The starting design is a nanobody that sits against helices and loops of a bacterial acyl carrier protein, touching it with all three binding loops, CDR1, CDR2 and CDR3. Every structure and binding effect here is computed, not measured.

Target sequence: MSRDEILAKVRDILVDQLGVDANAVTLEASFQDDLNADSLDLVELIMELEDQFGVKITDEEAQTLSTVGAAVDFIAARV

Starting nanobody: EVQLVESGGGLVQPGGSLRLSCAASDYISDFYAMGWYRQAPGKGREFVAAISWRSVTEYADSVKGRFTISRDNSKNTVYLQMNSLRAEDTAVYYCAARRRGSQEYKYWGQGTQVTVSS

Predicted structure:
Amino acid sequence: MSRDEILAKVRDILVDQLGVDANAVTLEASFQDDLNADSLDLVELIMELEDQFGVKITDEEAQTLSTVGAAVDFIAARV
Amino acid sequence: EVQLVESGGGLVQPGGSLRLSCAASDYISDFYAMGWYRQAPGKGREFVAAISWRSVTEYADSVKGRFTISRDNSKNTVYLQMNSLRAEDTAVYYCAARRRGSQEYKYWGQGTQVTVSS
């Protein structure tokens, strides 16, 4: 999958689960600071990324995924 | 309309335990998340615990290791087991629910009083 395709899927997940504005989902956006995800939202997001992309994300790795771009890069390296 | 009804509050000594229940008028499996908030006199409402539709749990740091949130879909009820209660846990406890596609808890119960006093 291309980075653009991964970003599009990540954006759809965030809009569906959190109801954020699709335009707010940029590569620079922080899940917590810009998209207002709480701790439960982050865990649910990680689980959804694992399910939709067929990847495994350890708790340690999940702590490094603070932005949309970090998540996209993580997924791109593994799909 | 969705109704959430809390029960199980009361007076308890420090170190004691209480189990709160929140019965919902809709299937609890239809909510994205349900949780507990509390409000002490003169303070704002603060987060206590939440459980998602996948049973992912989250706790405020002040209650971790002492409180356990759980749910029973067959009884349409969410529980908060509160152990090792302290005076600072004294508050009105509210059940809340949010739907997918919203970050806001829009559905609230009327609250149940928990008082921790010797």
């Amino acid at each position: 999958m291309s980075r653009d395709e991964i970003l599009a899927k990540v954006r759809d997940i965030l809009v569906d689960q959190l109801g954020v504005d699709a335009n707010a989902v940029t590569l620079e956006a922080s899940f917590q600071d810009d998209l207002n995800a709480d701790s439960l939202d982050l865990v649910e997001l990680i689980m959804e990324l694992e399910d939709q992309f067929g990847v495994k994300i350890t708790d340690e790795e999940a702590q490094t995924l603070s932005t949309v771009g970090a998540a996209v890069d993580f997924i791109a390296a593994r799909v | 309309e969705v109704q959430l009804v809390e029960s199980g509050g009361g007076l308890v000594q420090p170190g004691g335990s209480l189990r709160l229940s929140c019965a919902a008028s809709d299937y609890i499996s239809d909510f994205y998340a349900m949780g507990w908030y509390r409000q002490a006199p003169g303070k704002g409402r603060e987060f206590v615990a939440a459980i998602s539709w996948r049973s992912v749990t989250e706790y405020a740091d002040s209650v971790k290791g002492r409180f356990t949130i759980s749910r029973d879909n067959s009884k349409n009820t969410v529980y908060l087991q509160m152990n090792s209660l302290r005076a600072e846990d004294t508050a009105v406890y509210y059940c809340a629910a949010r739907r997918r596609g919203s970050q806001e808890y829009k559905y609230w119960g009327q609250g149940t009083q928990v008082t921790v006093s010797s």

Residues are numbered sequentially along each chain, without an antibody scheme. The target offers a hydrophobic patch, Leu40, Val43 and Met47, amid acidic side chains. In the binder's CDR2, Val56 rests on that patch, Ser52 hydrogen-bonds to target Glu44, and Arg54 forms salt bridges with target Glu44, Glu48 and Asp51. Tyr32 of CDR1 also leans on Glu44. In CDR3, Arg98 pairs with target Asp38 and Asp41, and Arg100 with target Asp16, while Gly101 and Gln103 hydrogen-bond to the target's backbone.

Each step makes replacements in the best binder so far, called the incumbent.

Problem: What follows from changing alanine 50 to proline, arginine 54 to lysine and serine 102 to isoleucine?

Solution: The variant scores far below the incumbent and is dropped. It cannot be placed reliably on the target, so only the old contacts offer clues. Lysine keeps the charge of Arg54 but may not span three target acids as arginine's broad tip does. Binder Ala50 and Ser102 only graze the target, though proline could distort the backbone.

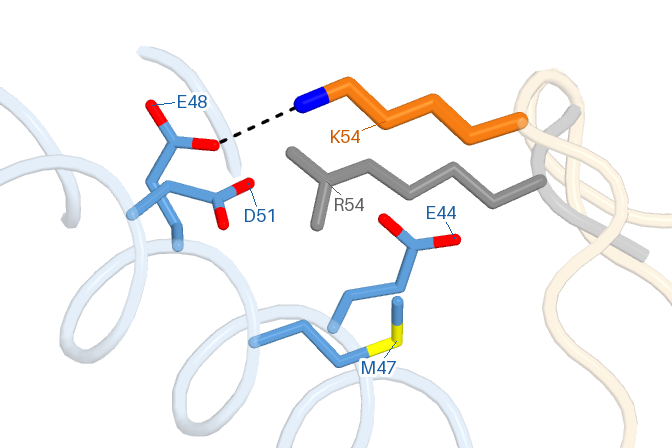
Arginine 54 to lysine, with the old side chain gray, the new one orange, and target Glu44, Met47, Glu48 and Asp51 blue. In every panel, a dashed line is a polar contact in that particular model; some don't hold up in repeat predictions, and the text doesn't count them.

Problem: How does the design fare with arginine 54 to glutamate and valine 56 to glutamate?

Solution: The pair is predicted to weaken binding greatly and is not kept. No dependable pose emerges. Repulsion is a likely cause, since position 54 now carries the same charge as its former acidic partners, and position 56 brings a charge to where valine lay against target Val43 and Met47.

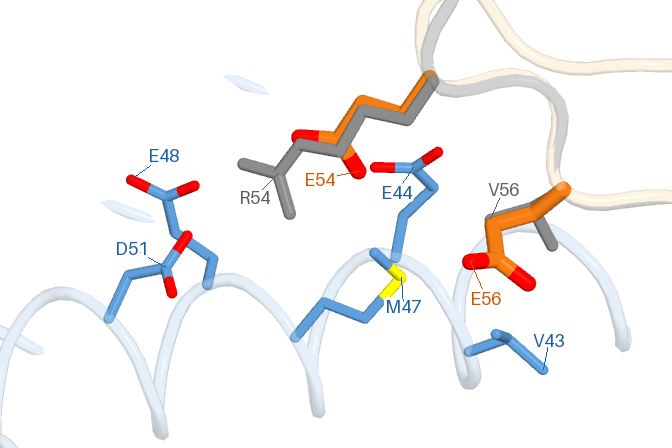
Arginine 54 and valine 56 to glutamate, overlaid on the earlier pose beside target Val43, Glu44, Met47, Glu48 and Asp51.

Problem: What about serine 52 to alanine with arginine 100 to glycine?

Solution: This step scores far below the incumbent, which stays. The variant's placement is uncertain, but alanine cannot make serine's hydrogen bond to target Glu44. Glycine has no side chain to pair with target Asp16 or lie against Gln17, and it may loosen the loop. Either loss could matter.

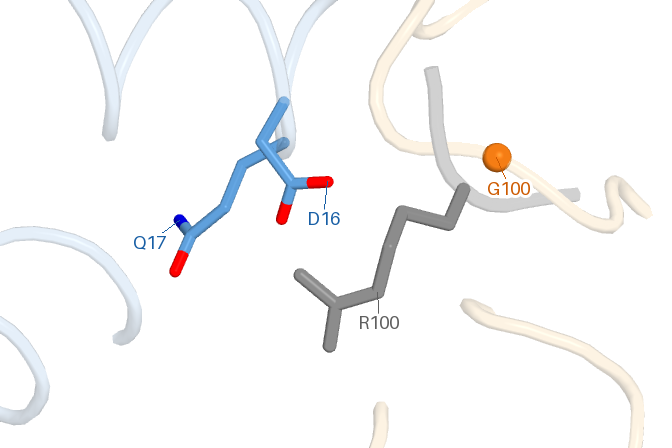
Arginine 100 to glycine, overlaid on the earlier pose beside target Asp16 and Gln17.

Problem: What comes of tyrosine 32 to aspartate, serine 52 to asparagine and arginine 54 to tyrosine?

Solution: They are predicted to impair binding severely and are discarded. All three original residues touch target Glu44, and without them no convincing complex is found. Removing a positive charge while adding a negative one near that acid plausibly turns attraction into repulsion.

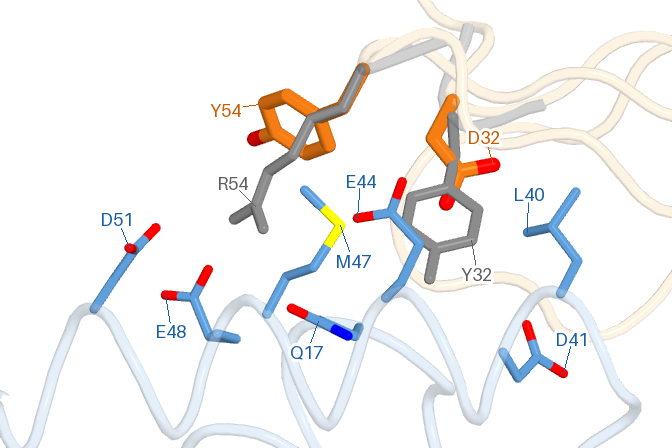
Arginine 54 to tyrosine and tyrosine 32 to aspartate, overlaid on the earlier pose near target Asp41, Glu44, Glu48 and Asp51.

Problem: Where do tryptophan 53 to phenylalanine and arginine 100 to tryptophan lead?

Solution: The variant scores above the incumbent and takes its place. Phe53 settles against target Glu44, which tryptophan only brushed. Trp100 gives up the salt bridge to target Asp16 but still lies against Gln17, whose flat amide can suit an aromatic ring. Meanwhile binder Tyr32 gains contact with target Leu40 and a hydrogen bond to Asp41. The Asp16 salt bridge thus appears dispensable, though neither replacement can be credited alone.

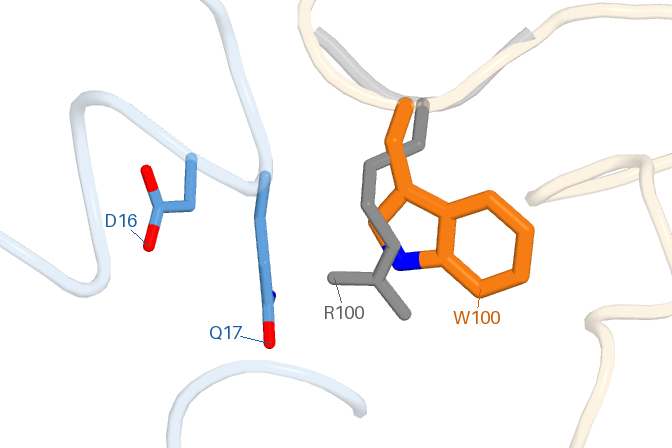
Arginine 100 to tryptophan beside target Asp16 and Gln17.

Problem: What is the effect of tyrosine 32 to histidine and arginine 54 to phenylalanine?

Solution: They are predicted to weaken binding sharply, so the incumbent stands. There is no trustworthy pose to inspect. Histidine is shorter than tyrosine and may miss target Asp41. Phenylalanine might still cover target Met47, but it cannot replace arginine's salt bridges.

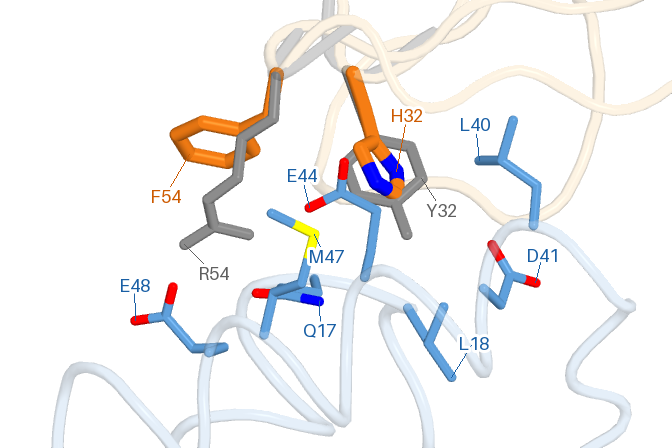
Arginine 54 to phenylalanine and tyrosine 32 to histidine, overlaid on the earlier pose near target Asp41, Glu44, Met47 and Glu48.

Problem: How do tyrosine 32 to phenylalanine, valine 56 to phenylalanine and glutamate 58 to valine work out?

Solution: Together they are predicted to strengthen binding, and all are carried forward. Phe56 reaches target Met47 as well as Val43, whereas the previous incumbent's valine reached only Val43. Val58 keeps glutamate's contacts with target Ser39 and Leu40, and binder Arg54 gains a backbone hydrogen bond with target Glu44.

There are costs: Phe32 loses the hydrogen bond to target Asp41 and the contact with Leu40, and binder Arg98 loses its salt bridge to target Asp38. Fuller coverage of the hydrophobic patch may outweigh them.

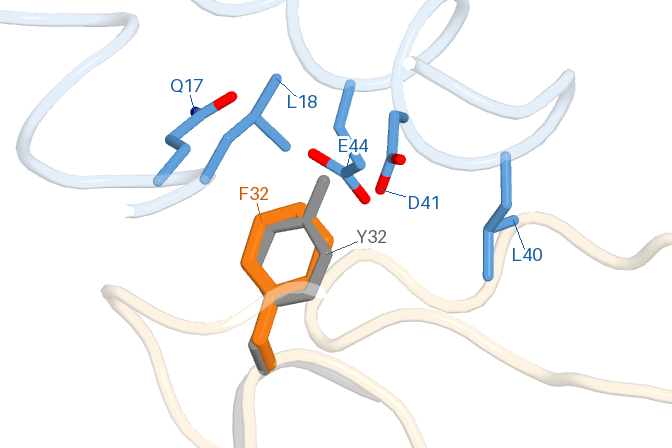
Tyrosine 32 to phenylalanine among target Gln17, Leu18, Leu40, Asp41 and Glu44.

Problem: What results from phenylalanine 32 to tyrosine with serine 102 to glycine?

Solution: The variant scores below the incumbent and is set aside. Tyr32 regains the hydrogen bond to target Asp41 while still touching Gln17 and Glu44. Gly102, like serine, only skims target Gln17, Leu18 and Gly19. These contacts do not explain the decline, although glycine might make CDR3 too flexible.

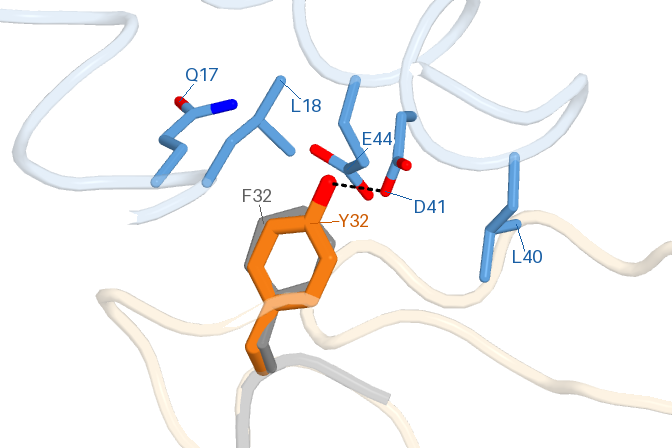
Phenylalanine 32 to tyrosine among target Gln17, Leu18, Leu40, Asp41 and Glu44.

Problem: And phenylalanine 32 to tyrosine with phenylalanine 53 to tryptophan and valine 58 to aspartate?

Solution: This combination is predicted to improve binding and becomes the incumbent. Tyr32 trades contact with target Gln17 for the hydrogen bond to Asp41. Trp53 keeps phenylalanine's contact with target Glu44 and adds a hydrogen bond to it. Asp58 still touches target Leu40 but no longer Ser39. Rings that donate hydrogen bonds plausibly suit this acidic surface, yet the previous step shows that Tyr32 does not guarantee a gain.

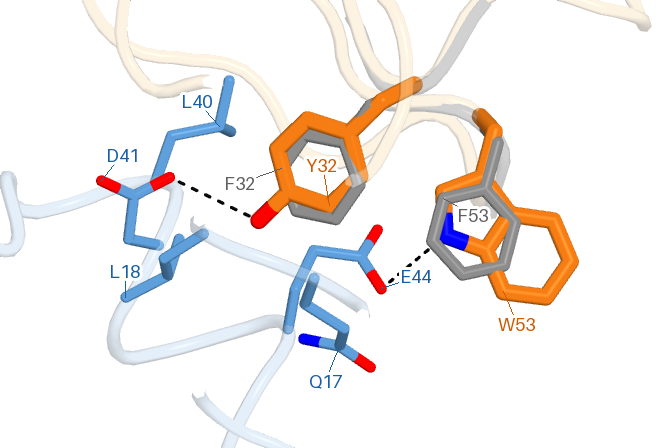
Phenylalanine 32 to tyrosine and phenylalanine 53 to tryptophan near target Gln17, Leu40, Asp41 and Glu44.

Problem: What happens with tyrosine 32 to phenylalanine, phenylalanine 56 to histidine and arginine 98 to serine?

Solution: The result scores far below the incumbent and is dropped. Its pose is unresolved, but neither the hydrogen bond from Tyr32 nor the salt bridge from Arg98 to target Asp41 can survive. Histidine is also a more polar cover for target Val43 and Met47. Because an earlier incumbent carried Phe32, suspicion falls more on the other replacements or on the combination.

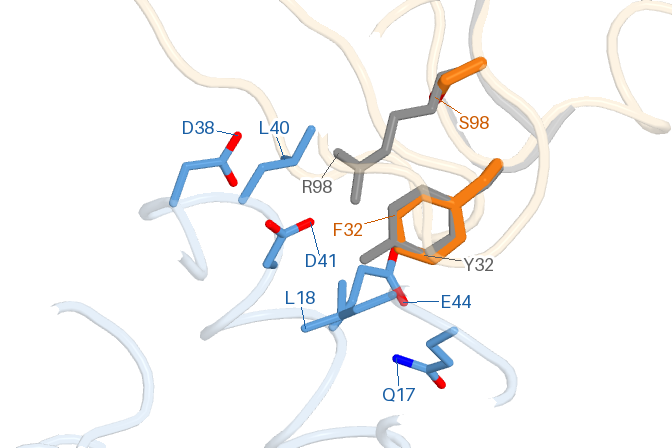
Tyrosine 32 to phenylalanine and arginine 98 to serine, overlaid on the earlier pose near target Asp38, Asp41 and Glu44.

Problem: How does the binder take serine 52 to isoleucine, threonine 57 to methionine and serine 102 to leucine?

Solution: These are predicted to impair binding greatly, and none is kept. No clear binding mode appears. Binder Thr57 and Ser102 hardly meet the target, whereas Ser52 fits against target Leu40 and hydrogen-bonds to Glu44. Isoleucine lacks that hydroxyl, and its branched bulk may crowd the site.

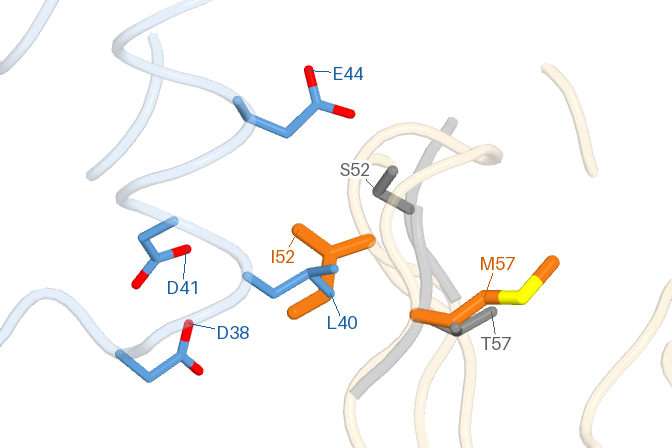
Serine 52 to isoleucine and threonine 57 to methionine, overlaid on the earlier pose near target Asp38, Leu40, Asp41 and Glu44.

Problem: What do serine 52 to tyrosine, arginine 54 to leucine and phenylalanine 56 to tyrosine do?

Solution: They are predicted to weaken binding by a wide margin, leaving the incumbent in place. Without a credible pose, several causes remain open. Tyr52 may be too large for serine's niche, Leu54 cannot pair with the target's acids, and Tyr56 adds a hydroxyl near the hydrophobic patch.

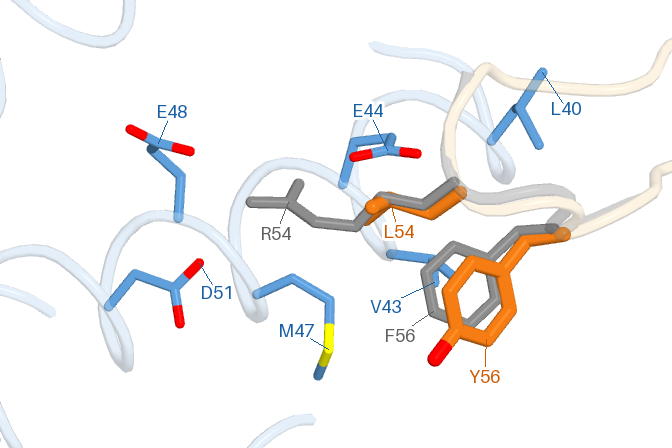
Arginine 54 to leucine and phenylalanine 56 to tyrosine, overlaid on the earlier pose near target Val43, Glu44, Met47, Glu48 and Asp51.

Problem: Where do phenylalanine 56 to tryptophan and serine 102 to tyrosine leave the design?

Solution: It scores far below the incumbent and is discarded. Phe56 lies against target Val43, Glu44 and Met47, and a larger ring may overfill that space. Alternatively, Tyr102 may collide with the stretch around target Leu18 that serine just reaches. The modelled complex is too uncertain to tell.

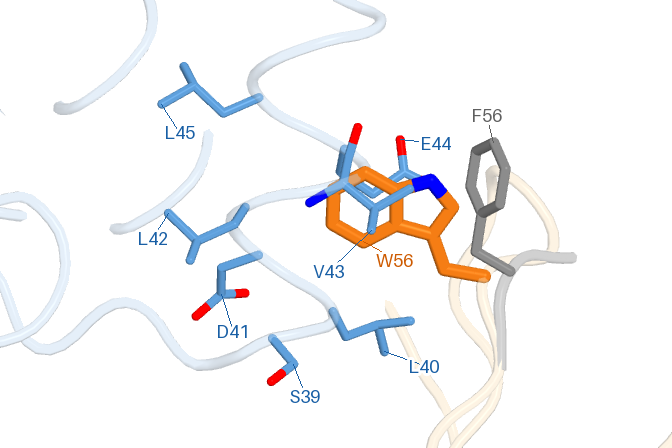
Phenylalanine 56 to tryptophan, overlaid on the earlier pose beside target Leu40, Val43 and Glu44.

Problem: What follows from aspartate 58 to glycine and arginine 98 to asparagine?

Solution: The pair is predicted to impair binding severely and is not adopted. The variant finds no reliable position. Glycine removes the side chain that meets target Leu40, and the short, neutral asparagine cannot reproduce arginine's salt bridge to target Asp41.

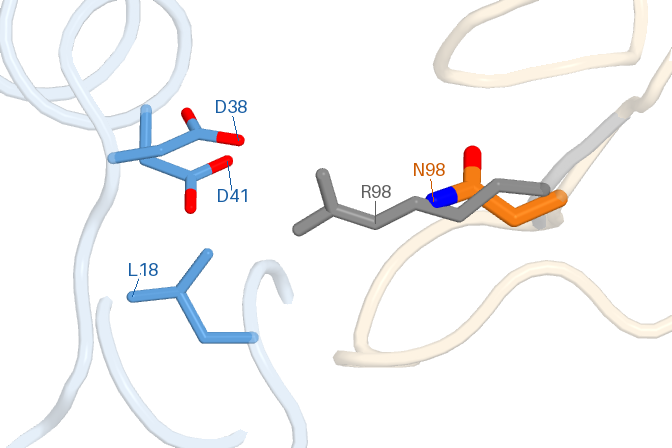
Arginine 98 to asparagine, overlaid on the earlier pose beside target Leu18, Asp38 and Asp41.

Problem: What about arginine 98 to histidine, glycine 101 to serine and glutamine 103 to glutamate?

Solution: This step scores far below the incumbent, which remains. The pose is again in doubt. Histidine, mostly uncharged, is a poor substitute opposite target Asp41. Gly101 bonds backbone to backbone with target Asp16 and Gln17, perhaps in a shape that serine resists. Gln103 hydrogen-bonds to the backbone of target Leu18, Leu35 and Asn36, and glutamate swaps its side-chain donor for a negative charge.

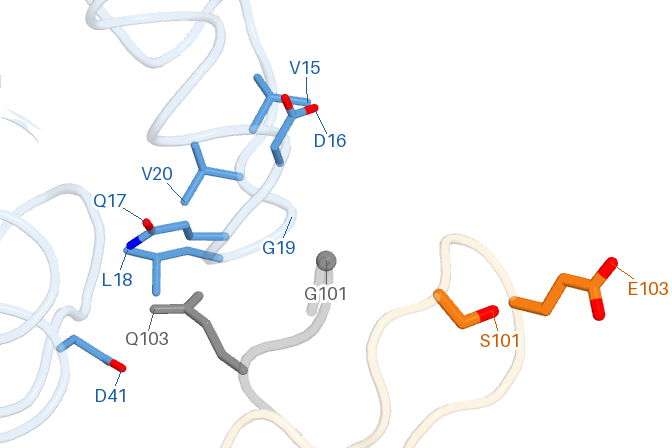
Glutamine 103 to glutamate and glycine 101 to serine, overlaid on the earlier pose near target Asp16, Gln17, Leu18 and Gly19.

Problem: How do alanine 50 to leucine, arginine 54 to threonine and arginine 98 to glutamate fare?

Solution: They are predicted to weaken binding greatly and are dropped. No well-defined complex results. Both arginines that form the incumbent's salt bridges are gone, and Glu98 would probably repel target Asp41. Leu50 also adds bulk where alanine scarcely reaches target Leu40.

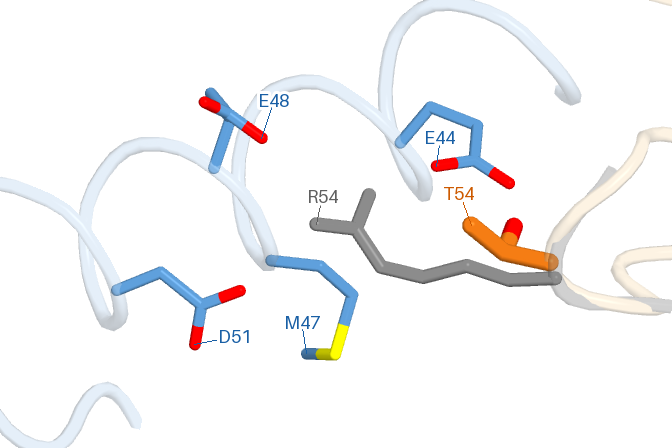
Arginine 54 to threonine, overlaid on the earlier pose beside target Glu44, Met47, Glu48 and Asp51.

Problem: What comes of threonine 57 to aspartate with arginine 98 to asparagine?

Solution: The variant scores far below the incumbent and is not kept. It cannot be positioned with confidence. Since Thr57 only brushes target Leu40, losing the salt bridge to target Asp41 seems the likelier cause, though an extra acid near this acidic surface may contribute.

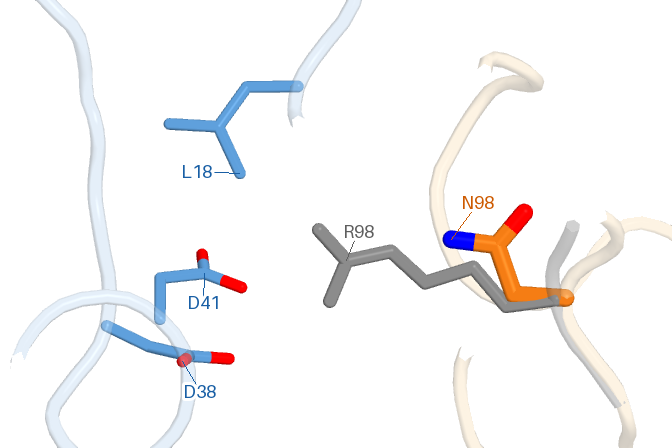
Arginine 98 to asparagine, laid onto the earlier pose with target Leu18, Asp38 and Asp41.

The best design overall comes from the ninth step: EVQLVESGGGLVQPGGSLRLSCAASDYISDFYAMGWYRQAPGKGREFVAAISWRSFTDYADSVKGRFTISRDNSKNTVYLQMNSLRAEDTAVYYCAARRWGSQEYKYWGQGTQVTVSS

It scores far above the start, and its predicted interface is moderately confident. With positions 32 and 53 back to their original residues, its net replacements are valine 56 to phenylalanine, glutamate 58 to aspartate and arginine 100 to tryptophan.

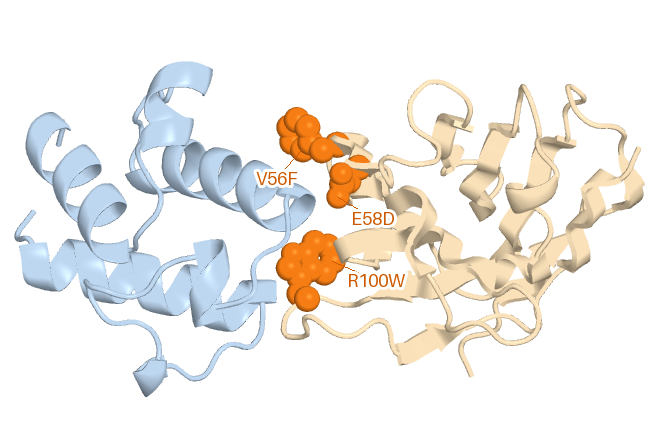
The whole final complex, with the target pale blue, the binder pale orange, and side chains that differ from the start as orange spheres.

Every step combines replacements, so lessons about single positions are inferences. The predictions favor arginine at binder position 54, facing target Glu44, Glu48 and Asp51, and at 98, facing target Asp41. Every variant lacking either scores far lower, even one with lysine at 54. Positive charge is not needed everywhere, however, since Trp100 serves against target Gln17.

Around those arginines, the predictions favor hydrogen-bond donors: the small Ser52 and aromatic Trp53 for target Glu44, and Tyr32 for target Asp41, although phenylalanine is tolerated at 32 and 53. They favor Phe56 over target Val43 and Met47, a modest side chain such as aspartate or valine at 58 against target Leu40, and Gly101 and Gln103 along the target's backbone. In the combinations tried, they disfavor acids at binder positions 32, 54, 56, 57, 98 and 103, replacing serine at 52 or 102, and any ring at 56 that is larger or more polar than phenylalanine.